Substitutions in a nanobody against bacterial ribosomal protein bS18

The surface that the nanobody covered on bS18, a protein of the small ribosomal subunit in bacteria, centred on the end of a helix and the largely hydrophobic loop that follows it near the C terminus. All structures and outcomes described here were computed rather than measured, and the predictions may be mistaken.

Target sequence: MAIKRPARRRVCYYCENKKEPDYKNYEELRQFMTDRARIKSRRQTGLCNKHQKRLALQIKRARQLALLPYVVV

Starting nanobody: QVQLQESGGGLVQAGGSLRLSCAASGRNFKLLSGGWFRKAPGKEREFVAAINLSGGEEYYADSVKGRFAFSRDNAKNTVYLQMNSLKPEDTAVYYCVAAAELRLPSGSSVKRRYWGQGTQVTVSS

Structure prediction before any mutation:
């Protein structure tokens, strides 16, 4: 998968592809969430600080619209 | 817990209309949103439409835009999806989905997404 990260080098997916996190593209956002629907950490995503923050905001918006799940306990 | 009950599915000719209903019931909850996903045989479940119940913002899949429209009855915790100009490609089981905030006995709250049981919509050519 395009966002499946190699072990050693991490380039921010959104910077590299000149894209922004967007709740309307919720299927892409899902790739940055764990199986239990937690938002992955920056270490896990490899995103820059700016895009990690925007990702979190868009995922939260998608959750409120029932496009993405809330955390599974 | 919240339970979602869909109704309004059925068989209709192409070009026809149906209105889906999704009623939420339970204790100590507030709906945040309502919407629908649909599953056709041999396809992945796909998003159809959603409404944010606090601000009224509506979001539709491109394939249904202009043909499907929300309405709601907040007093009954019910949302409706008016489906006009139906096409055979709209044939699917439609599942209601909702996000809700639950007030726990502890006084804290939690947000969860709930699913209905599904209602069949069949559009004949």
């Amino acid at each position: 998968m395009a966002i499946k990260r190699p072990a050693r080098r991490r380039v921010c997916y959104y910077c590299e592809n000149k894209k922004e996190p967007d709740y309307k593209n919720y299927e892409e956002l899902r790739q940055f969430m764990t199986d239990r629907a937690r938002i992955k950490s920056r270490r896990q995503t490899g995103l820059c600080n700016k895009h990690q923050k925007r990702l979190a905001l868009q995922i939260k918006r998608a959750r409120q619209l029932a496009l993405l799940p809330y955390v599974v306990v | 817990q919240v339970q979602l009950q869909e109704s309004g599915g059925g068989l209709v000719q192409a070009g026809g209309s149906l209105r889906l209903s999704c009623a939420a019931s339970g204790r100590n909850f507030k709906l945040l949103s309502g919407g629908w996903f649909r599953k056709a045989p041999g396809k992945e479940r796909e998003f159809v439409a959603a409404i944010n119940l606090s601000g009224g913002e509506e979001y539709y899949a491109d394939s249904v835009k202009g043909r499907f429209a929300f309405s709601r009855d907040n007093a009954k915790n019910t949302v409706y999806l008016q489906m006009n100009s139906l096409k055979p490609e709209d044939t699917a089981v439609y599942y209601c989905v909702a996000a809700a905030e639950l007030r726990l006995p502890s006084g804290s709250s939690v947000k969860r997404r709930y699913w209905g049981q599904g209602t069949q919509v069949t559009v004949s050519s």

Residues are numbered sequentially along each chain, not by an antibody numbering scheme. In the starting model, the nanobody's Ser33, in CDR1, met the helix end at target Gln64 and Leu65. Framework residues Phe37 and Phe47 rested on target Leu67, with Phe47 also reaching target Tyr26. From CDR3, Val97, Lys111 and Arg113 lay along the target loop between Ala66 and Tyr70. Each step made one or more substitutions in the nanobody and was compared with the incumbent, the best design up to that point.

Step 1. Next to the incumbent, the Arg112Val variant was predicted to bind the target less well. Arg112, in CDR3, had only grazed target Tyr70, yet with valine the complex could not be modelled reliably. So marginal a contact did not explain the result, though a β-branched side chain might have suited the loop's shape poorly. The starting design remained the incumbent.

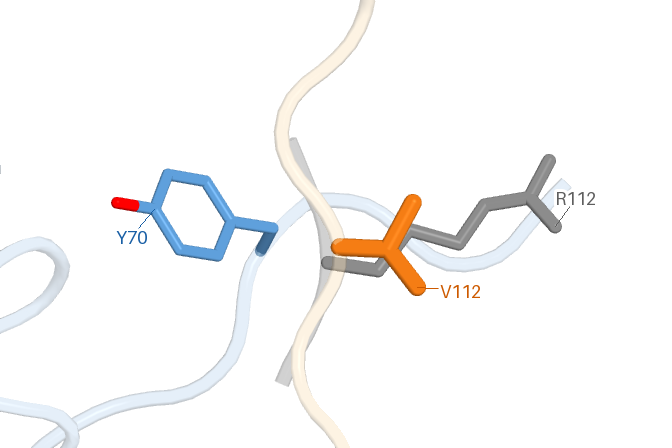
Arg112Val overlaid on the earlier pose near target Tyr70, with the old side chain in gray, the new one in orange and target residues in blue. Here and below, any dashes link polar atoms that lie close in one sampled model; the text goes by what most predictions agree on, which may be fewer bonds.

Step 2. Asn52Thr/Arg113Trp was likely a major setback for predicted binding. Asn52, in CDR2, had brushed target Gln64 and Leu65. Arg113 had done much more, hydrogen bonding to the backbone of target Ala66 while lying against Ala66, Leu68 and Pro69. The variant had no dependable pose and was dropped. A rigid indole would struggle to replace arginine's flexible chain and polar tip, but the two substitutions could not be judged separately.

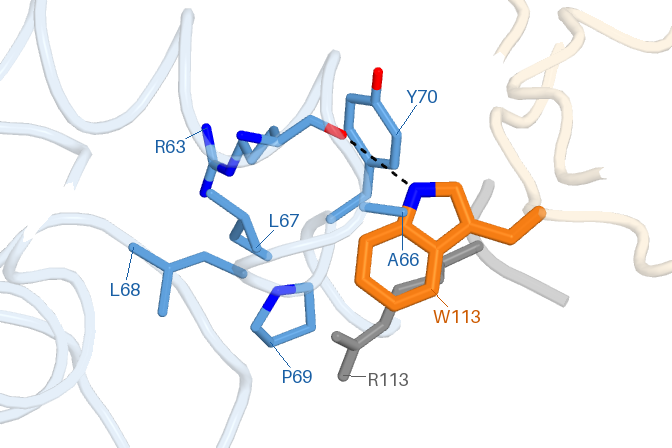
Arg113Trp beside target Ala66, Leu67, Leu68 and Pro69.

Step 3. Predicted affinity following Ala99Leu/Arg113Gln turned out far lower. Ala99, in CDR3, had sat just within reach of target Arg63, Gln64, Ala66 and Tyr70, and the variant could not be placed with confidence. Leucine may have crowded that spot, or glutamine, shorter than arginine and uncharged, may have failed to hold the Ala66 backbone. Neither was kept.

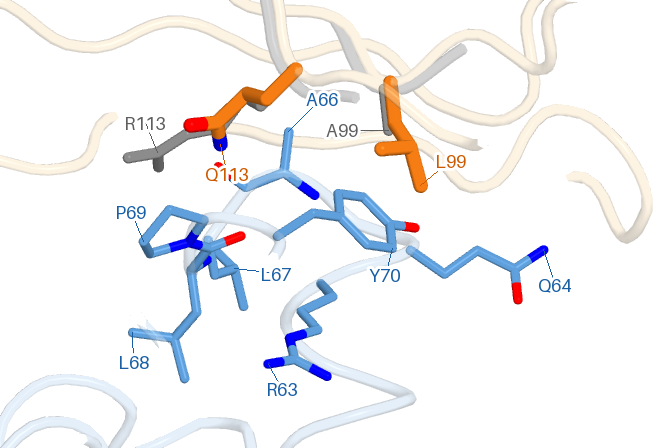
Ala99Leu/Arg113Gln overlaid on the earlier pose, with target Gln64, Ala66, Pro69 and Tyr70.

Step 4. As far as modelled binding went, Arg112Asn was beneficial, and this variant became the incumbent. Asparagine skimmed target Tyr70 just as arginine had, while nanobody Ala99 settled against target Gln64. The benefit therefore seemed indirect. Removing a positive charge might help against this basic target, but valine had removed it too, so asparagine's polarity or backbone preferences probably mattered as well.

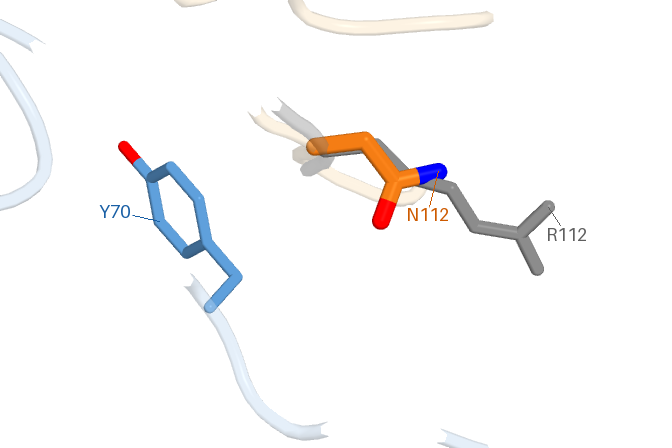
Arg112Asn beside target Tyr70.

Step 5. Computational scoring of Tyr59Arg placed it below the incumbent. Tyr59, in CDR2, had made no lasting contact. Arginine lay against target Lys24 and hydrogen bonded to its backbone, and nanobody Glu57 gained a hydrogen bond to target Tyr23, but Ala99 lost its contact with target Gln64. That loss, or the cost of putting a positive charge beside a lysine, may have outweighed the new bonds. Tyr59 stayed for the next step.

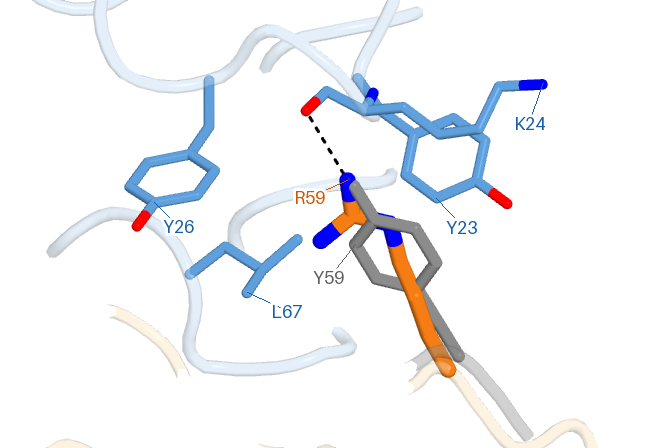
Tyr59Arg with target Tyr23, Lys24, Tyr26 and Leu67.

Step 6. Our calculations indicated that Ser33Met/Ala99His strongly disfavored complex formation. Ser33 had hydrogen bonded to the backbone of target Gln64 and touched Leu65, while Ala99 had nestled against target Gln64 and Ala66. With larger side chains at both positions, no reliable pose emerged. Crowding at the helix end and loss of the serine hydroxyl were both plausible causes, and the pair was discarded.

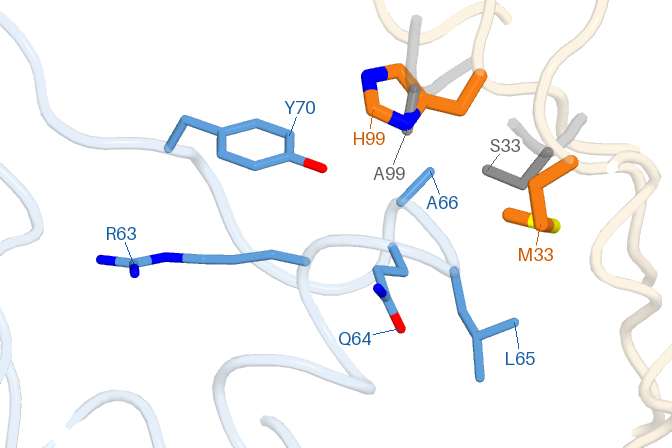
Ser33Met/Ala99His around target Gln64, Leu65 and Ala66.

Step 7. Compared with the incumbent, the Gly55Asp/Tyr59Met variant was predicted to bind better, and both CDR2 substitutions were carried forward. Neither original residue had held a steady contact. Met59 now lay across target Lys24 and Leu67, and nanobody Glu57 again hydrogen bonded to target Tyr23. Flexible and uncharged, methionine could plausibly fit leucine and the hydrocarbon stem of lysine without the repulsion that arginine risked. Asp55 found no stable partner, although its charge complemented the basic target, so the credit could not be divided.

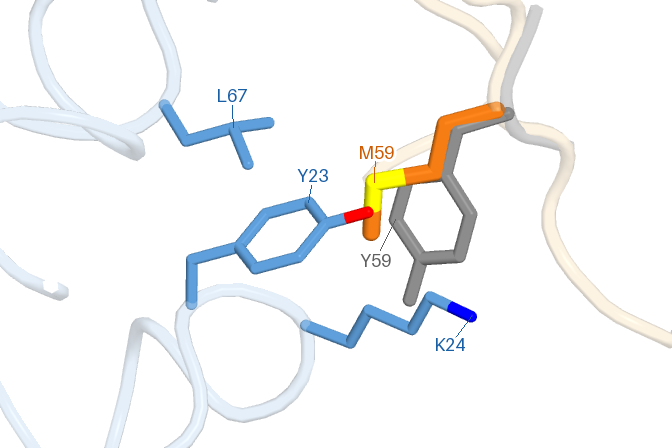
Tyr59Met with target Tyr23, Lys24 and Leu67.

Step 8. Asn52Trp was, by prediction, a severe setback. In the incumbent, Asn52 rested against target Leu65, and with tryptophan the nanobody had no well-defined placement. A leucine neighbor might seem to invite a large hydrophobic partner, but the result suggested that there was too little room for one. Asn52 was left in place.

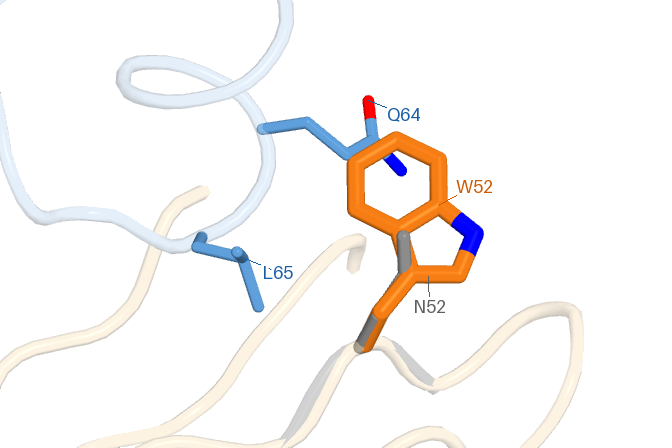
Asn52Trp overlaid on the earlier pose, beside target Gln64 and Leu65.

Step 9. Computed affinity after Arg113Met came out much lower, and the arginine was retained. By this stage Arg113 was hydrogen bonding to the backbone of target Ala66 and Leu67. Methionine preserved the nonpolar contacts with Ala66 and Pro69 but gave up those bonds and the contact with Leu68, and nanobody Ala99 slipped away from target Ala66. As a lone substitution, it was good evidence that a long hydrocarbon chain was not enough: the guanidinium group, a natural donor to backbone carbonyls, appeared to secure the loop.

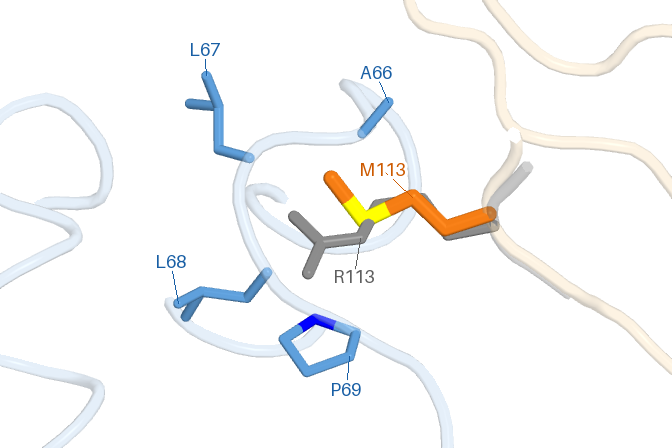
Arg113Met against target Ala66, Leu67, Leu68 and Pro69.

Step 10. For predicted binding, Asn52Ser/Ala99Leu was highly detrimental and was not adopted. Ser52 only skimmed target Arg61 and Leu65, loosening asparagine's contact with the latter, while nanobody Asp55 gained a salt bridge to Arg61. Leu99 still touched target Gln64 but exchanged Ala66 for Tyr70. The larger residue may have disturbed the close fit of CDR3 by more than a salt bridge could repay, though this step alone could not assign the loss.

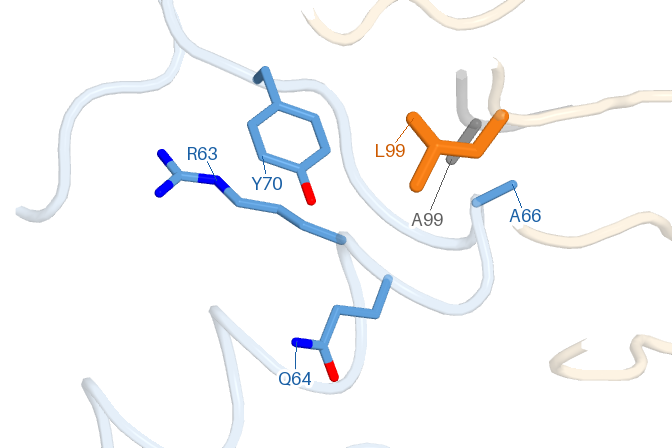
Ala99Leu among target Arg63, Gln64, Ala66 and Tyr70.

Step 11. Scoring of the modelled Leu32Lys/Lys111Phe complex put it far below the incumbent, which was unchanged. Leu32, in CDR1, had lightly touched target Gln64 and Tyr70, whereas lysine brushed only Gln64. Phe111 lay against target Tyr70, as Lys111 had. These small differences did not account for so large a drop, and pairing one aromatic ring with another brought no evident reward.

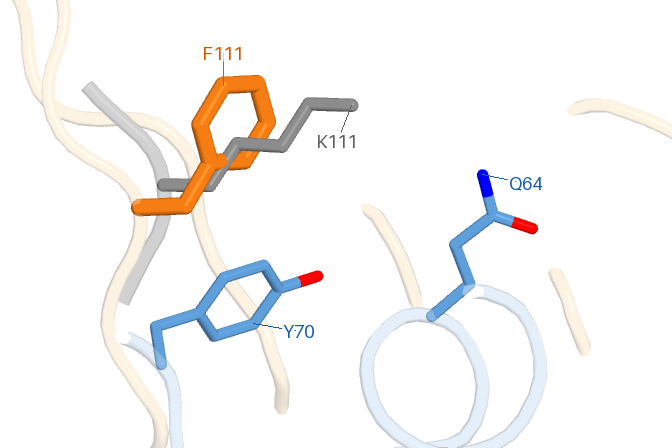
Lys111Phe with target Gln64 and Tyr70.

Step 12. The calculations indicated that Ser33His/Lys111Ile weighed heavily against complex formation. No trustworthy pose was found to replace the one in which Ser33 held the target's Gln64 backbone and Lys111 lay on its Tyr70. Histidine can form hydrogen bonds, but its ring may not have fitted serine's space, and isoleucine lacks lysine's reach. Either could have been responsible, and both were rejected.

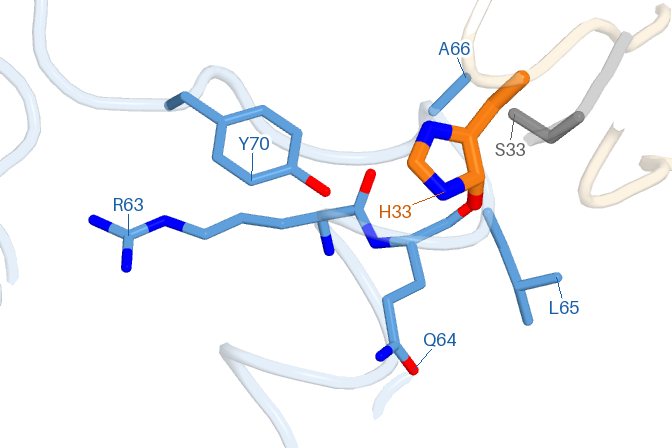
Ser33His near target Gln64, Leu65 and Ala66.

Step 13. Beside the incumbent, the Ser33Glu/Ile51Val variant was expected to bind far more weakly. Its position on the target was uncertain, and it was set aside. Ile51, in CDR2, had made only glancing contact with target Leu65, and valine was a conservative replacement. Suspicion thus fell more on Glu33, whose longer side chain ends in a carboxylate that cannot donate a hydrogen bond to a backbone carbonyl, although it was not tested alone.

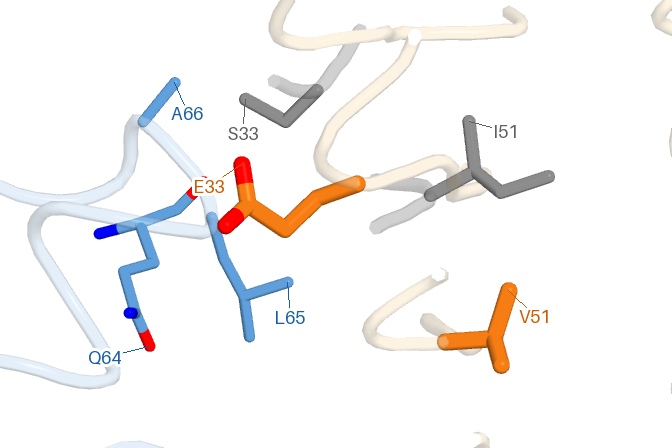
Ser33Glu/Ile51Val beside target Gln64, Leu65 and Ala66.

Step 14. Lys111Ile/Arg113Leu was likely a large step backward in computed binding, and the incumbent stood. The original CDR3 residues had together covered the target loop from Ala66 to Tyr70, but the variant gave no convincing pose. Leucine, like methionine, has no side-chain donor for the target backbone, which could have been reason enough. The effect of Ile111 remained unresolved.

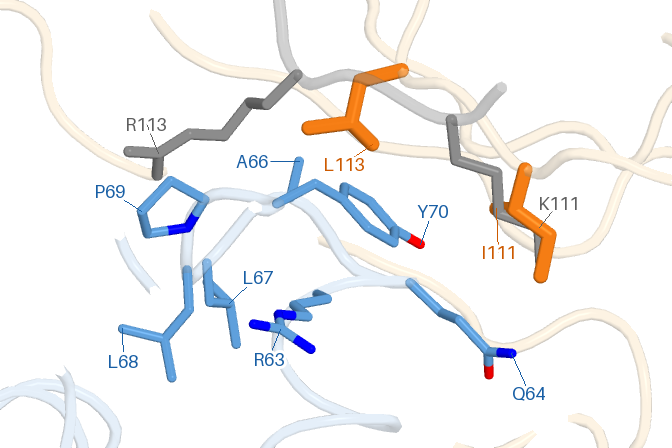
Lys111Ile/Arg113Leu along the target loop from Ala66 to Tyr70.

Step 15. Modelled affinity following Leu32Trp/Asn52Trp was far lower. Tryptophans replaced a residue at the fringe of target Gln64 and Tyr70 and another resting on target Leu65, and the binding mode became ill-defined. Asn52Trp had done the same by itself in step 8, so little could be learned about Trp32. Neither substitution went forward.

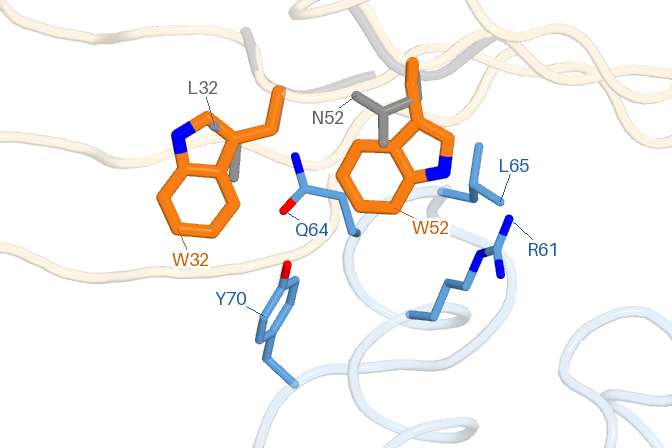
Leu32Trp/Asn52Trp overlaid on the earlier pose, with target Arg61, Gln64, Leu65 and Tyr70.

Step 16. Where predicted binding was concerned, Lys111Phe/Arg113Trp was very harmful and was abandoned. Aromatic rings took the place of the lysine on target Tyr70 and the arginine bonded to the Ala66 and Leu67 backbone, leaving no credible arrangement of the complex. Phe111 had still allowed a pose in step 11, which pointed toward Trp113 without isolating it.

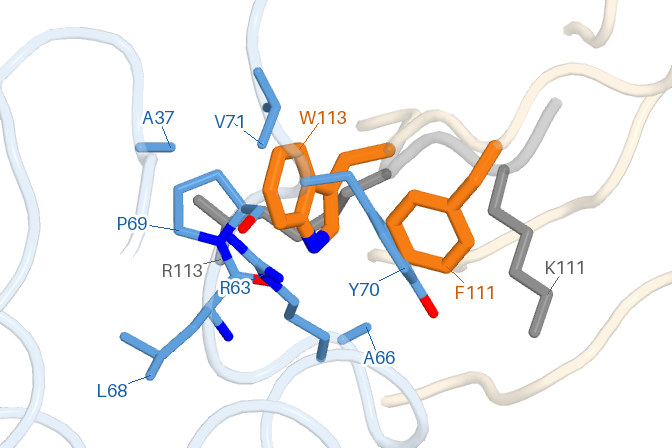
Lys111Phe/Arg113Trp overlaid on the earlier pose, with target Ala66, Leu68, Pro69 and Tyr70.

Step 17. Computed scoring ranked Ser33Arg/Ile51Lys far beneath the incumbent. Both original residues had bordered target Leu65, with Ser33 also bonding to the Gln64 backbone, and the variant could not be positioned reliably. Long cationic side chains were probably ill suited to a close-fitting leucine on an arginine-rich helix. Lys51 might also have disturbed the nanobody itself, since this position usually faces the core. The incumbent was kept.

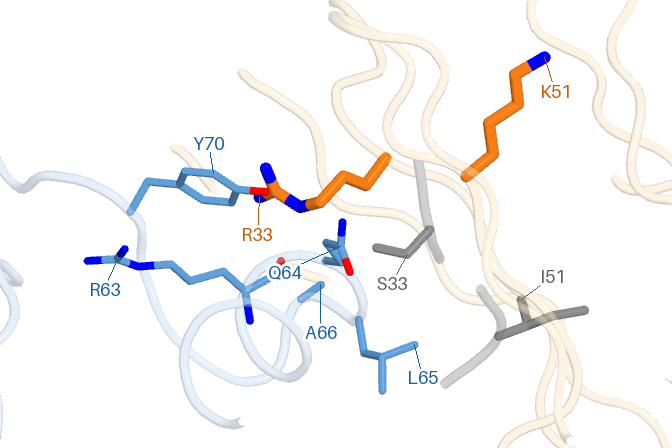
Ser33Arg/Ile51Lys near target Arg63, Gln64, Leu65 and Ala66.

Step 18. Our calculations indicated that Ala50Val/Asn52Ser favored complex formation, making this variant the new incumbent. In CDR2, Ala50 had scarcely reached target Leu65, whereas valine sat firmly against it. Ser52 drew back to a light touch on target Leu65 and Arg61, and nanobody Asp55 formed a salt bridge with Arg61. That bridge had also accompanied Ser52 in step 10, suggesting that the smaller residue made room for it, while valine perhaps supplied the packing that asparagine had given up. The comparison also made Leu99 the likelier cause of the earlier loss.

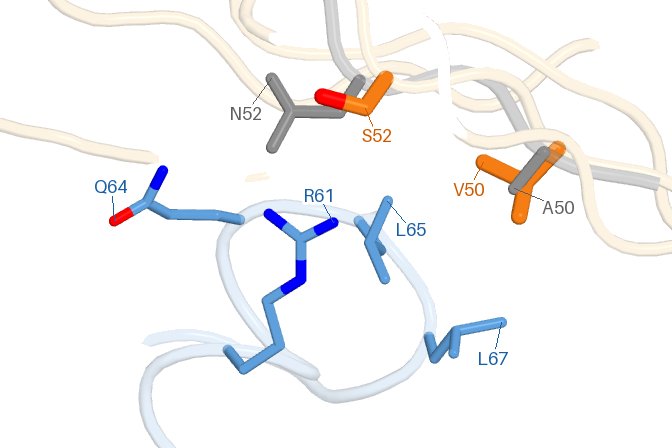
Ala50Val/Asn52Ser with target Arg61, Gln64, Leu65 and Leu67.

Step 19. Relative to the incumbent, the Ser33Ile/Ser54Asp variant was predicted to bind much worse, and it was not retained. Ser54, in CDR2, had been just in touch with target Arg61, so an aspartate was chemically reasonable, but the model was too uncertain to show any pairing. Isoleucine removed the hydroxyl of Ser33 and added bulk beside target Gln64 and Leu65, which may have masked any benefit.

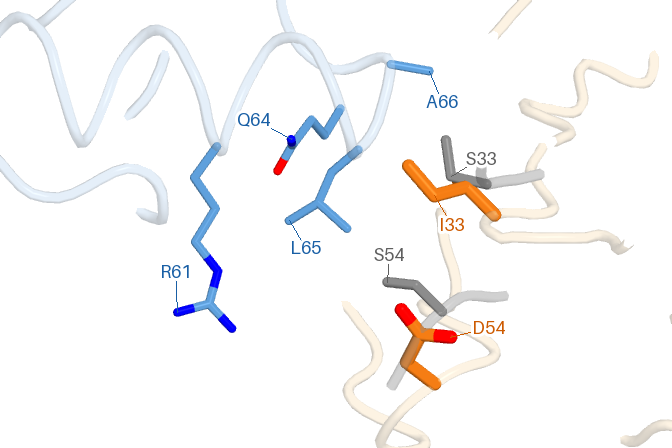
Ser33Ile/Ser54Asp with target Arg61, Gln64, Leu65 and Ala66.

The best design overall was the one from step 18, carrying Ala50Val/Asn52Ser/Gly55Asp/Tyr59Met/Arg112Asn. It was predicted to bind far better than the starting nanobody, with a confidently modelled interface.

Final nanobody: QVQLQESGGGLVQAGGSLRLSCAASGRNFKLLSGGWFRKAPGKEREFVAVISLSDGEEMYADSVKGRFAFSRDNAKNTVYLQMNSLKPEDTAVYYCVAAAELRLPSGSSVKNRYWGQGTQVTVSS

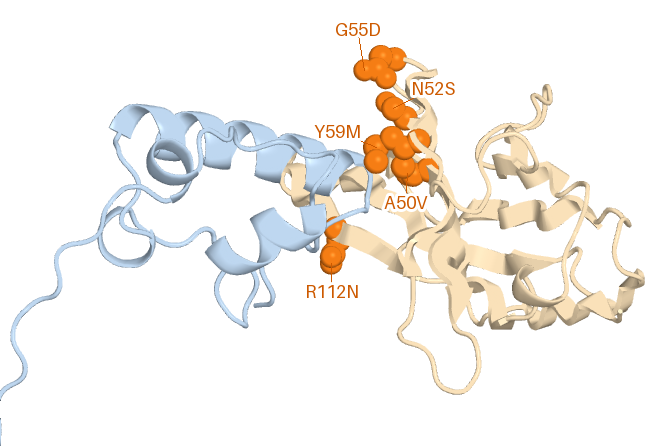
The whole final complex, with the target in pale blue, the nanobody in pale orange and the side chains that differ from the start as orange spheres.

The predictions favored a binder that held the target's backbone at the helix end and the following loop. The best-supported requirement was arginine at nanobody position 113, bonding to target Ala66 and Leu67 while lying against Leu68 and Pro69. Small residues were favored near target Gln64: serine at 33 for its hydrogen bond, and alanine at 99 for a close fit. Every variant that enlarged either fared far worse, although each carried a second substitution. Val97 on target Ala66 and Lys111 on target Tyr70 completed the CDR3 contacts, and asparagine was preferred at the peripheral position 112.

Around this core, the models favored moderately sized hydrophobic side chains, with Val50 on target Leu65 and Met59 on target Tyr23, Lys24 and Leu67, beside the unchanged Phe47 on target Tyr26 and Leu67. They also favored acidic residues facing target Arg61, where Asp55 and Glu57 formed salt bridges, apparently helped by a small serine at 52. They argued against replacing Arg113, adding bulk at 33, 52 or 99, putting valine at 112, or placing a positive charge at 59 next to the target's Lys24.